# Nanobody binding to a Halapricum GNAT acetyltransferase

A tyrosine on one of the target's strands sat in the middle of this site, with a hydrophobic patch to one side and a histidine-bearing, acidic loop to the other. The target was a GNAT-family acetyltransferase from Halapricum, possibly one domain of a larger protein, and the binder was a 113-residue nanobody. Nothing was measured in a lab: the structures were predicted, and each effect was judged from the model's score for the interface.

Target sequence: MTVREIRADDRDRLREIQQAVLSDPSPSVLAAALDGPLFGLVAEDSGAVVGYLLAVIGETRTYVPELAVAADTQRRGHGSALLAAAIDRLCERSVRTVRLTTRADDPAARAFYEQQGFESVERIPDHYDDADGVVYERRIDG

Starting nanobody: DVQLVESGGGLVQPGGSLRLSCAASESLFSGLQSAWYRQGPGEQRELVAVIRFDGSIKYADSVKGRFTISRDNAKNMVYLLMSNLRPEDTAVYYCNRYGIAPWGQGTQVTVSS

In silico complex, binder last:
Amino acid sequence: MTVREIRADDRDRLREIQQAVLSDPSPSVLAAALDGPLFGLVAEDSGAVVGYLLAVIGETRTYVPELAVAADTQRRGHGSALLAAAIDRLCERSVRTVRLTTRADDPAARAFYEQQGFESVERIPDHYDDADGVVYERRIDG
Amino acid sequence: DVQLVESGGGLVQPGGSLRLSCAASESLFSGLQSAWYRQGPGEQRELVAVIRFDGSIKYADSVKGRFTISRDNAKNMVYLLMSNLRPEDTAVYYCNRYGIAPWGQGTQVTVSS
């Protein structure tokens, strides 16, 4: 299993994963990572792209708008590997916190982020069309 | 730190107009989903308008046809143009940039006869 930076030729595969896996996909955000302004990582397993993470990197805070892993490869630690690689890269940039938002009514996603050291810090009413968002934050230990 | 700063509120007569602005203390991704919320005294924050990552827009029923959300990607600004204001629009208005930053202090809009 390898984690690397996103490349333009990942486009079709990443769109396939996004549409298959995310309840609230954002094609314009993925396009921004493929075309250059956003930071993105992909996970490869046995030569196949199996997941990705996108990030908006600020001076001291980073936001992760999408993290997705292909359904047939879930529970193999690819999501954890993508997060760990992102955090390693962010430590090099003096970033102190990472934030993300997930659906309040998705206990599996919430449990996953809590297991990765994130804590819920805010609730955003009607962040999604049919649900509140819960904002999770993790501090980056030096 | 990213800070959100709302401005443009004030006291206005019924039927009046205001334009609210949302600035960020540092550059943000220009396609970021952005929204306006409002909170009256003793109430919870409620969604007023959202412009999504793909540019699609949704309004609360109570403001449809009167309010317009927009963004200026070059300036990294989000706006709310409020027209035909009513006393029930009185609230503190907050912007949200997809949860990137904590809520700001907001900007007070007061509509009084």

Residues were numbered sequentially along each chain, with no antibody scheme. Every edit was made in the binder, and each design was compared with the working design, the best one up to that point.

## CDR1 and the hydrophobic patch

Design 1 changed phenylalanine 29 to asparagine and aspartate 54 to glutamate, a pair predicted to be damaging. Binder Phe29 had rested against target Ala32, Leu38 and Val56, while Asp54 only grazed target Ser28. The variant could not be placed reliably, probably because a small polar amide covers such a greasy patch poorly.

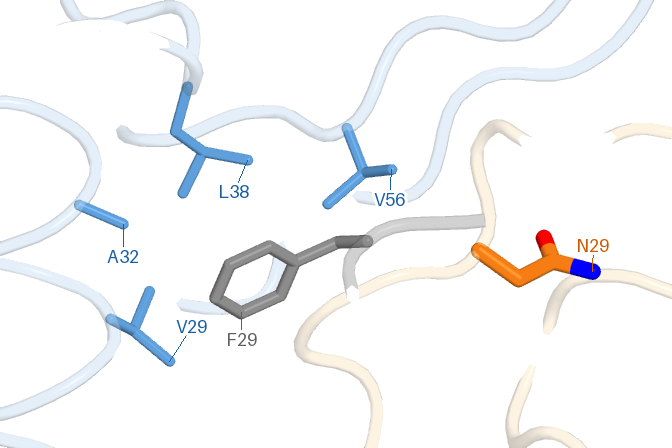
Phenylalanine 29 to asparagine near target Val29, Ala32, Leu38 and Val56, with the old side chain gray, the new one orange and target residues blue. Throughout, dashed lines are the polar contacts of just the one model drawn; only those that persist from model to model count as bonds in the text.

Design 2, phenylalanine 29 to glycine and lysine 58 to phenylalanine, was also a predicted loss. Binder Lys58 had hardly reached target Asp129, so removal of the ring at 29 was the likelier reason that no dependable binding mode emerged.

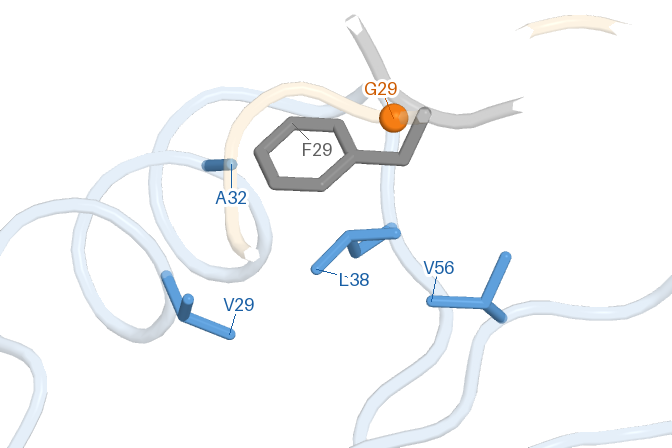
Phenylalanine 29 to glycine, laid onto the earlier pose, with target Ala32, Leu38 and Val56.

## CDR3, the central strands and the histidine loop

Design 3 took glutamine 33 to arginine and tyrosine 98 to serine, and the modelled interface improved greatly. Binder Gln33 had only brushed target His127, whereas Arg33 hydrogen-bonded to that side chain and to the backbone of Asp126 and His127. Binder Ser98 gave up the tyrosine's packing on target Pro65 and His127, but kept its backbone hydrogen bond to Tyr63 and added one to Thr101. The smaller residue may have let CDR3 settle closer to the strands. This became the working design.

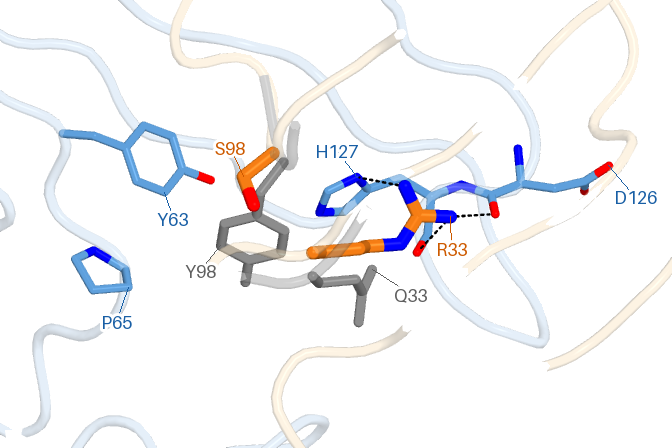
Tyrosine 98 to serine and glutamine 33 to arginine, with target Tyr63, Pro65, Asp126 and His127.

Design 4 combined asparagine 96 to tyrosine, alanine 101 to tyrosine and proline 102 to lysine, and was far inferior by the score. Binder Tyr96 still lay against target Ile124, Tyr101 gained packing on Arg99 and Val135, and Lys102 found no stable partner. Meanwhile, binder Phe29 left target Leu38 and Val56, suggesting that extra bulk in CDR3 disturbed the fit of CDR1.

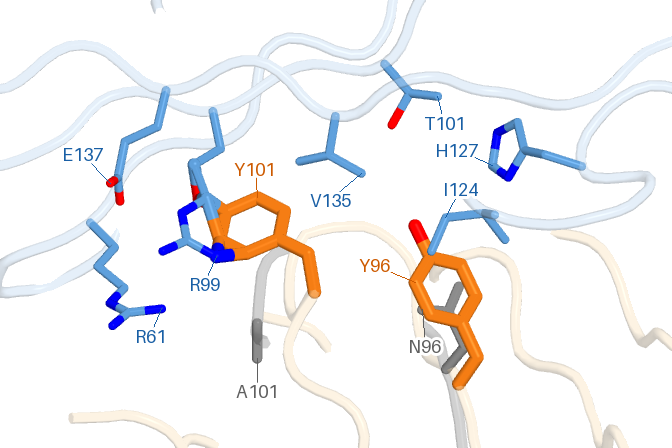
Alanine 101 to tyrosine and asparagine 96 to tyrosine, with target Arg99, Ile124 and Val135.

In design 5, arginine 33 to glutamate and serine 98 to phenylalanine gave a large predicted loss. The model found no convincing placement. An acid at 33 could have been repelled by target Asp126, and a ring at 98 could have crowded the approach to Tyr63 and Thr101.

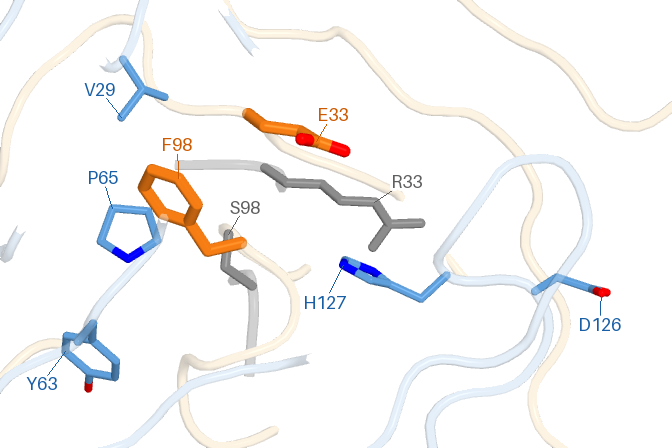
Serine 98 to phenylalanine and arginine 33 to glutamate, with target Tyr63, Asp126 and His127.

Design 6 changed asparagine 96 to valine, isoleucine 100 to methionine and proline 102 to alanine, which together were predicted to be harmful. Binder Val96 retained the contact with target Ile124, and position 102 stayed peripheral. Binder Ile100, however, had packed on target Tyr63 and made a backbone hydrogen bond to Arg61, while Met100 merely skimmed Arg61 and Arg99. Both backbone bonds of binder Ser98 also disappeared, so CDR3 seemed less well seated.

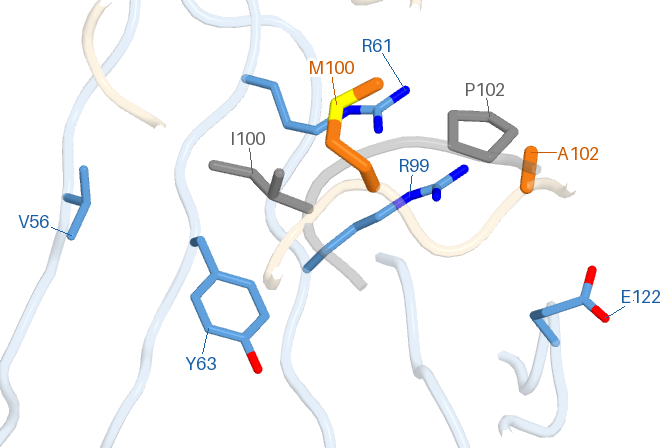
Isoleucine 100 to methionine and proline 102 to alanine, with target Arg61, Tyr63 and Arg99.

## Contacts around the central tyrosine

With glutamate 26 to glutamine, phenylalanine 53 to tyrosine and proline 102 to leucine, design 7 was inferior by the score. Binder Gln26 lost the glutamate's hydrogen bonds to target Thr60 and the Glu59 backbone. The ring at binder position 53 moved from target Ser28, Val29 and Pro65 to Pro25 and Pro27, and Leu102 made only a glancing contact with Tyr63. The whole nanobody shifted, likely at a cost, since its Phe29 left target Leu38 and its Arg33 left the His127 side chain.

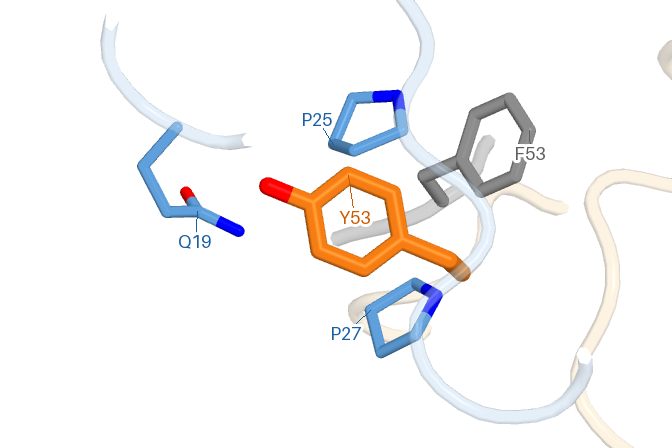
Phenylalanine 53 to tyrosine, with the old binder laid onto the new pose, near target Gln19, Pro25 and Pro27.

Design 8 took asparagine 96 to leucine and serine 98 to tryptophan, and the modelled interface deteriorated. Binder Leu96 kept the packing on target Ile124. Trp98 packed on and hydrogen-bonded to target Tyr63, but lacked the serine's backbone bonds, and binder Gly99 lost its own to target Arg99. A large side chain apparently made a poor substitute for close backbone contact.

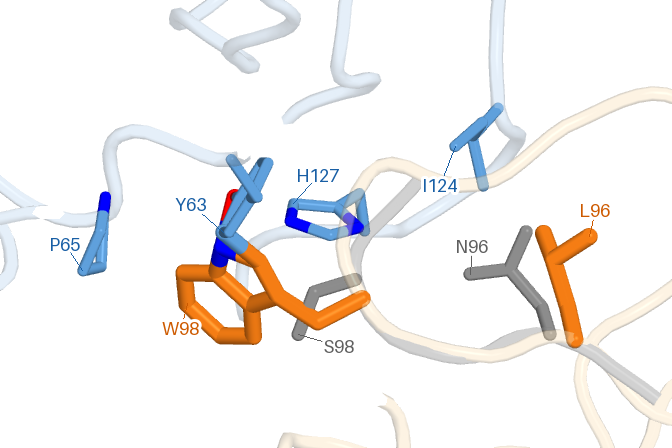
Serine 98 to tryptophan and asparagine 96 to leucine, with target Tyr63, Ile124 and His127.

Leucine 32 to phenylalanine and arginine 33 to aspartate were predicted to be damaging in design 9. Binder Phe32 reached target Val29, Val56 and Pro65, far more than the leucine had, but Asp33 kept none of the arginine's hold on the His127 loop. The pose moved and binder Phe29 came off target Val56, so the added packing may partly have displaced existing packing.

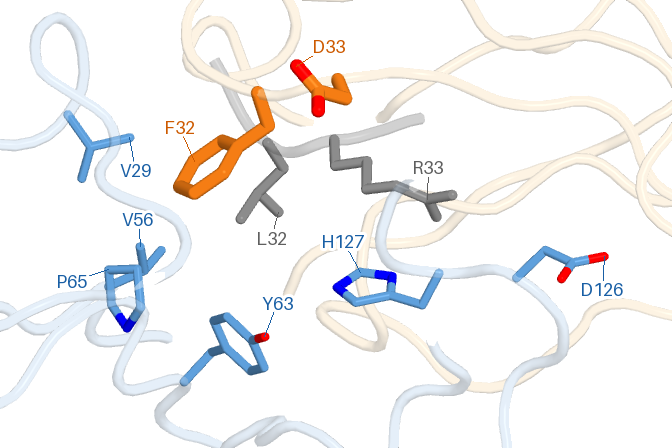
Leucine 32 to phenylalanine and arginine 33 to aspartate, with target Val29, Val56, Pro65 and His127.

Design 10, arginine 33 to histidine and serine 98 to proline, was predicted to be very harmful. Binder His33 touched target His127 without the former hydrogen bonds. Pro98 leaned on target Ile124 and His127 instead of bonding to Tyr63 and Thr101. Proline has no backbone NH and restricts the chain's shape, which may explain the lost bonds.

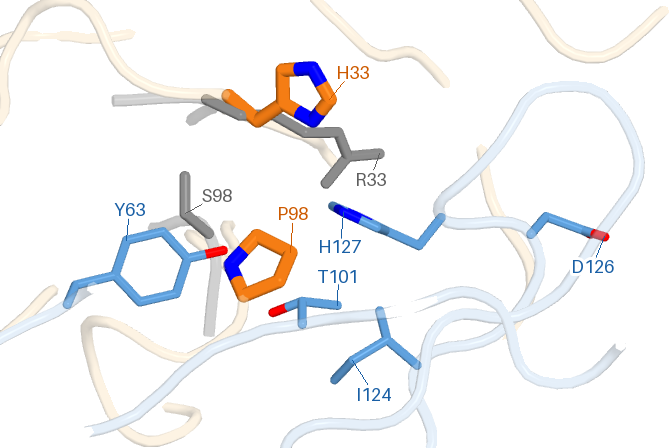
Serine 98 to proline and arginine 33 to histidine, with target Tyr63, Thr101 and His127.

## The target's arginines and the CDR3 backbone

Design 11 changed serine 27 to aspartate, arginine 33 to glutamine and isoleucine 100 to aspartate, for a predicted gain. Binder Asp100 replaced a backbone hydrogen bond to target Arg61 with a salt bridge, and still packed on Tyr63. Asp27 made a backbone bond to the same arginine, where the serine had lacked a lasting contact. Acidic groups plausibly suited this positive spot, though no edit was tested alone. Binder Gln33 hydrogen-bonded to target His127, suggesting that a positive charge at 33 was unnecessary. All three edits passed into the working design.

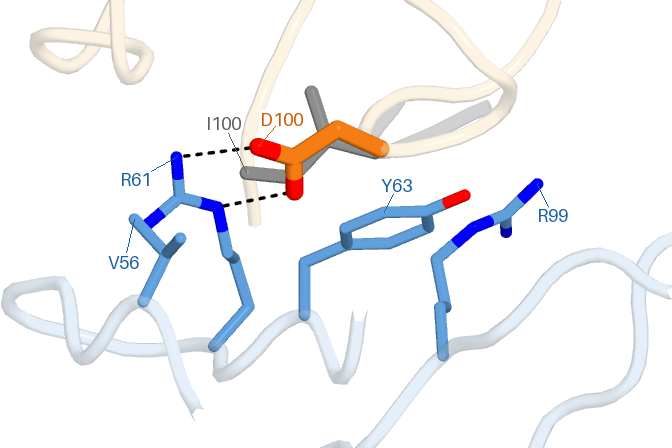
Isoleucine 100 to aspartate, with target Arg61, Tyr63 and Arg99.

In design 12, asparagine 96 to valine and glycine 99 to methionine made the modelled interface deteriorate sharply. Binder Gly99 had made a backbone hydrogen bond to target Arg99, and the variant had no trustworthy pose. Valine at 96 had allowed docking in design 6, so suspicion fell on the new side chain at 99.

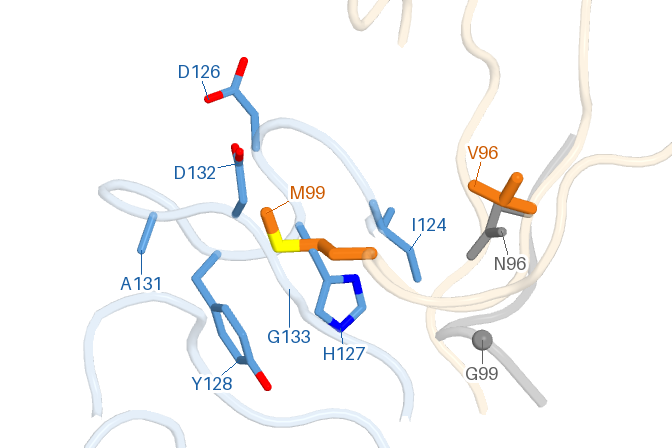
Glycine 99 to methionine and asparagine 96 to valine, laid onto the earlier pose, with target Ile124, His127 and Tyr128.

Design 13 combined glutamate 26 to glutamine, phenylalanine 53 to glycine and glycine 99 to proline, and was predicted to be severely damaging. The edits removed the charge that binder Glu26 had paired with target Arg61, deleted the ring lying against target Ser26, and stiffened CDR3. With the placement uncertain, the blame could not be divided.

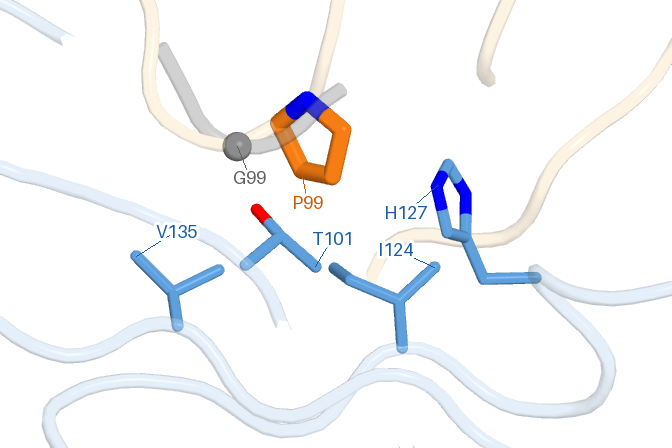
Glycine 99 to proline, with target Thr101, Ile124, His127 and Val135.

Aspartate 27 to serine, serine 98 to phenylalanine and alanine 101 to glycine left design 14 far inferior by the score. Binder Asp27 had contacted target Arg61, and Ala101 had been marginal. As in design 5, a variant carrying Phe98 did not dock convincingly, consistent with crowding near target Tyr63 and Thr101.

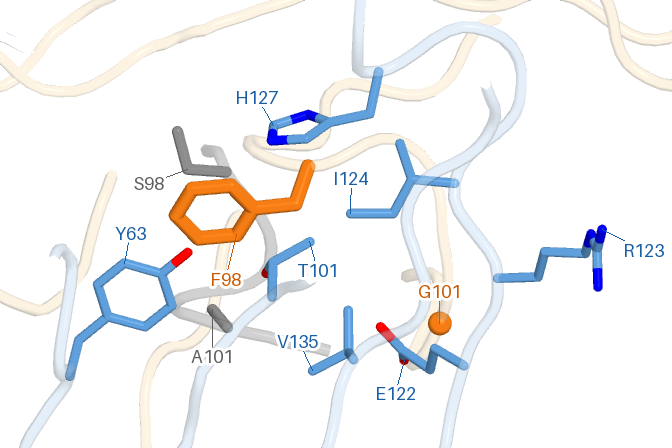
Serine 98 to phenylalanine and alanine 101 to glycine, laid onto the earlier pose, with target Tyr63, Thr101 and Glu122.

Design 15 took arginine 52 to glutamate and glycine 99 to tyrosine, a heavy predicted loss. Binder Arg52 had formed a salt bridge with target Asp129 and a hydrogen bond to the His127 backbone. Reversing its charge would set acid against acid, and a ring at 99 probably lacked room. Either could explain why the model settled on no reliable pose.

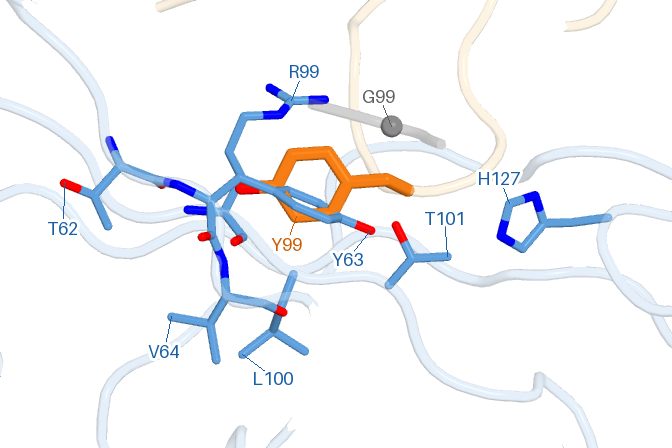
Glycine 99 to tyrosine, laid onto the earlier pose, with target Tyr63, Arg99 and Thr101.

## The helix and the neighbouring patch

Design 16, phenylalanine 29 to tyrosine and phenylalanine 53 to serine, was predicted to be advantageous. Binder Tyr29 stayed on target Leu38 and Val56 while releasing Val29 and Ala32, and binder Leu32 now packed on target Val29 and Pro65. Ser53 traded the ring's packing on target Ser26 for a hydrogen bond to it and a backbone bond to Ser28. A small hydroxyl side chain seemed a good match for these serines, although its share of the gain was unknown. Both edits joined the working design.

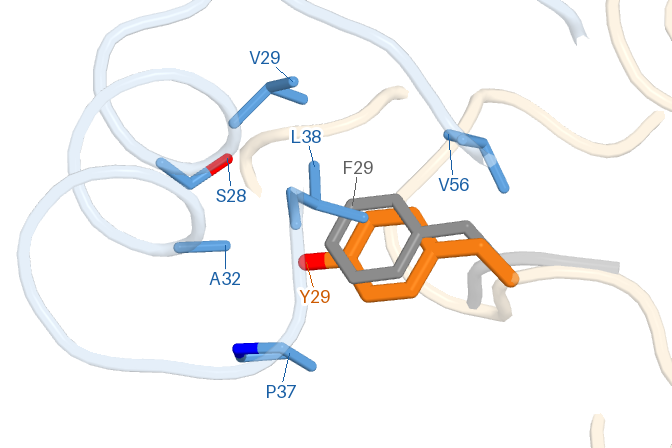
Phenylalanine 29 to tyrosine, with target Val29, Ala32, Leu38 and Val56.

Design 17 changed tyrosine 29 to lysine and aspartate 100 to lysine, and the modelled interface deteriorated badly. No credible binding mode remained. One lysine probably brought a charge to the hydrophobic target residues Leu38 and Val56, while the other would have turned the attraction to Arg61 into repulsion.

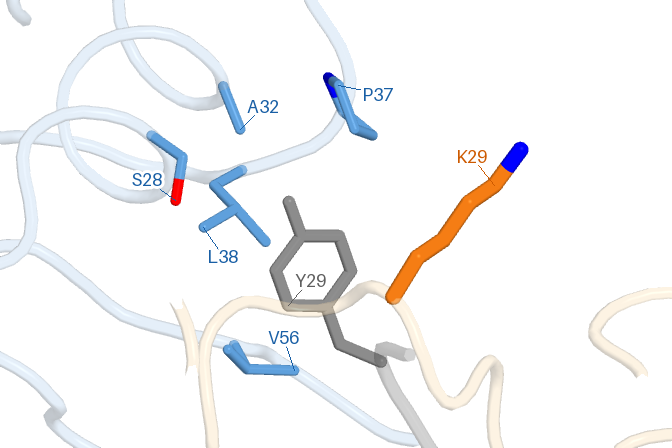
Tyrosine 29 to lysine, laid onto the earlier pose, with target Ala32, Leu38 and Val56.

## The whole interface

Design 16 was the best overall, far superior to the start by the score and with a confidently predicted interface. It differed from the start by Asp27, Tyr29, Ser53, Ser98 and Asp100.

Final nanobody: DVQLVESGGGLVQPGGSLRLSCAASEDLYSGLQSAWYRQGPGEQRELVAVIRSDGSIKYADSVKGRFTISRDNAKNMVYLLMSNLRPEDTAVYYCNRSGDAPWGQGTQVTVSS

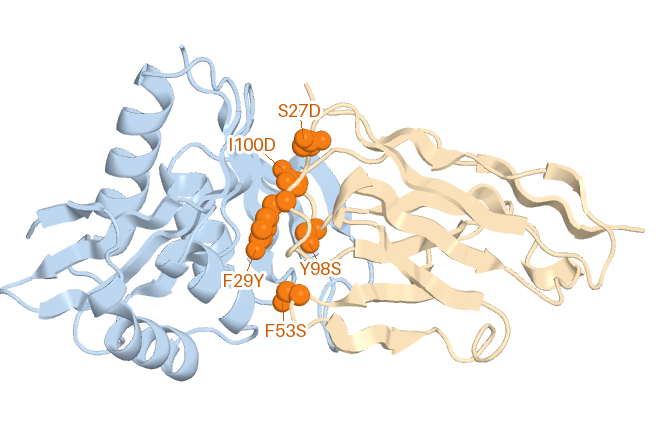
The final complex, with the target pale blue, the binder pale orange and side chains that differ from the start as orange spheres.

## What the target wants from a binder

Because edits always came in groups, these preferences were inferred. In CDR3, the predictions favored serine at 98 and glycine at 99, whose backbones bonded to target Tyr63, Thr101 and Arg99. They favored acids at binder positions 26 and 100 for target Arg61, and arginine at 52 for target Asp129.

They also favored an aromatic ring at binder position 29 over target Leu38 and Val56, glutamine or arginine at 33 to hydrogen-bond with His127, and serine at 53 beside Ser26 and Ser28. Binder Leu32 added packing on target Val29, Tyr63 and Pro65. The framework residues Tyr37, Leu47 and Trp103, never edited, covered the target stretch from Glu122 to Asp126.

The predictions argued against bulky residues or proline at binder positions 98 and 99, losing the ring at 29, acids at 33 or 52, and a positive charge at 100.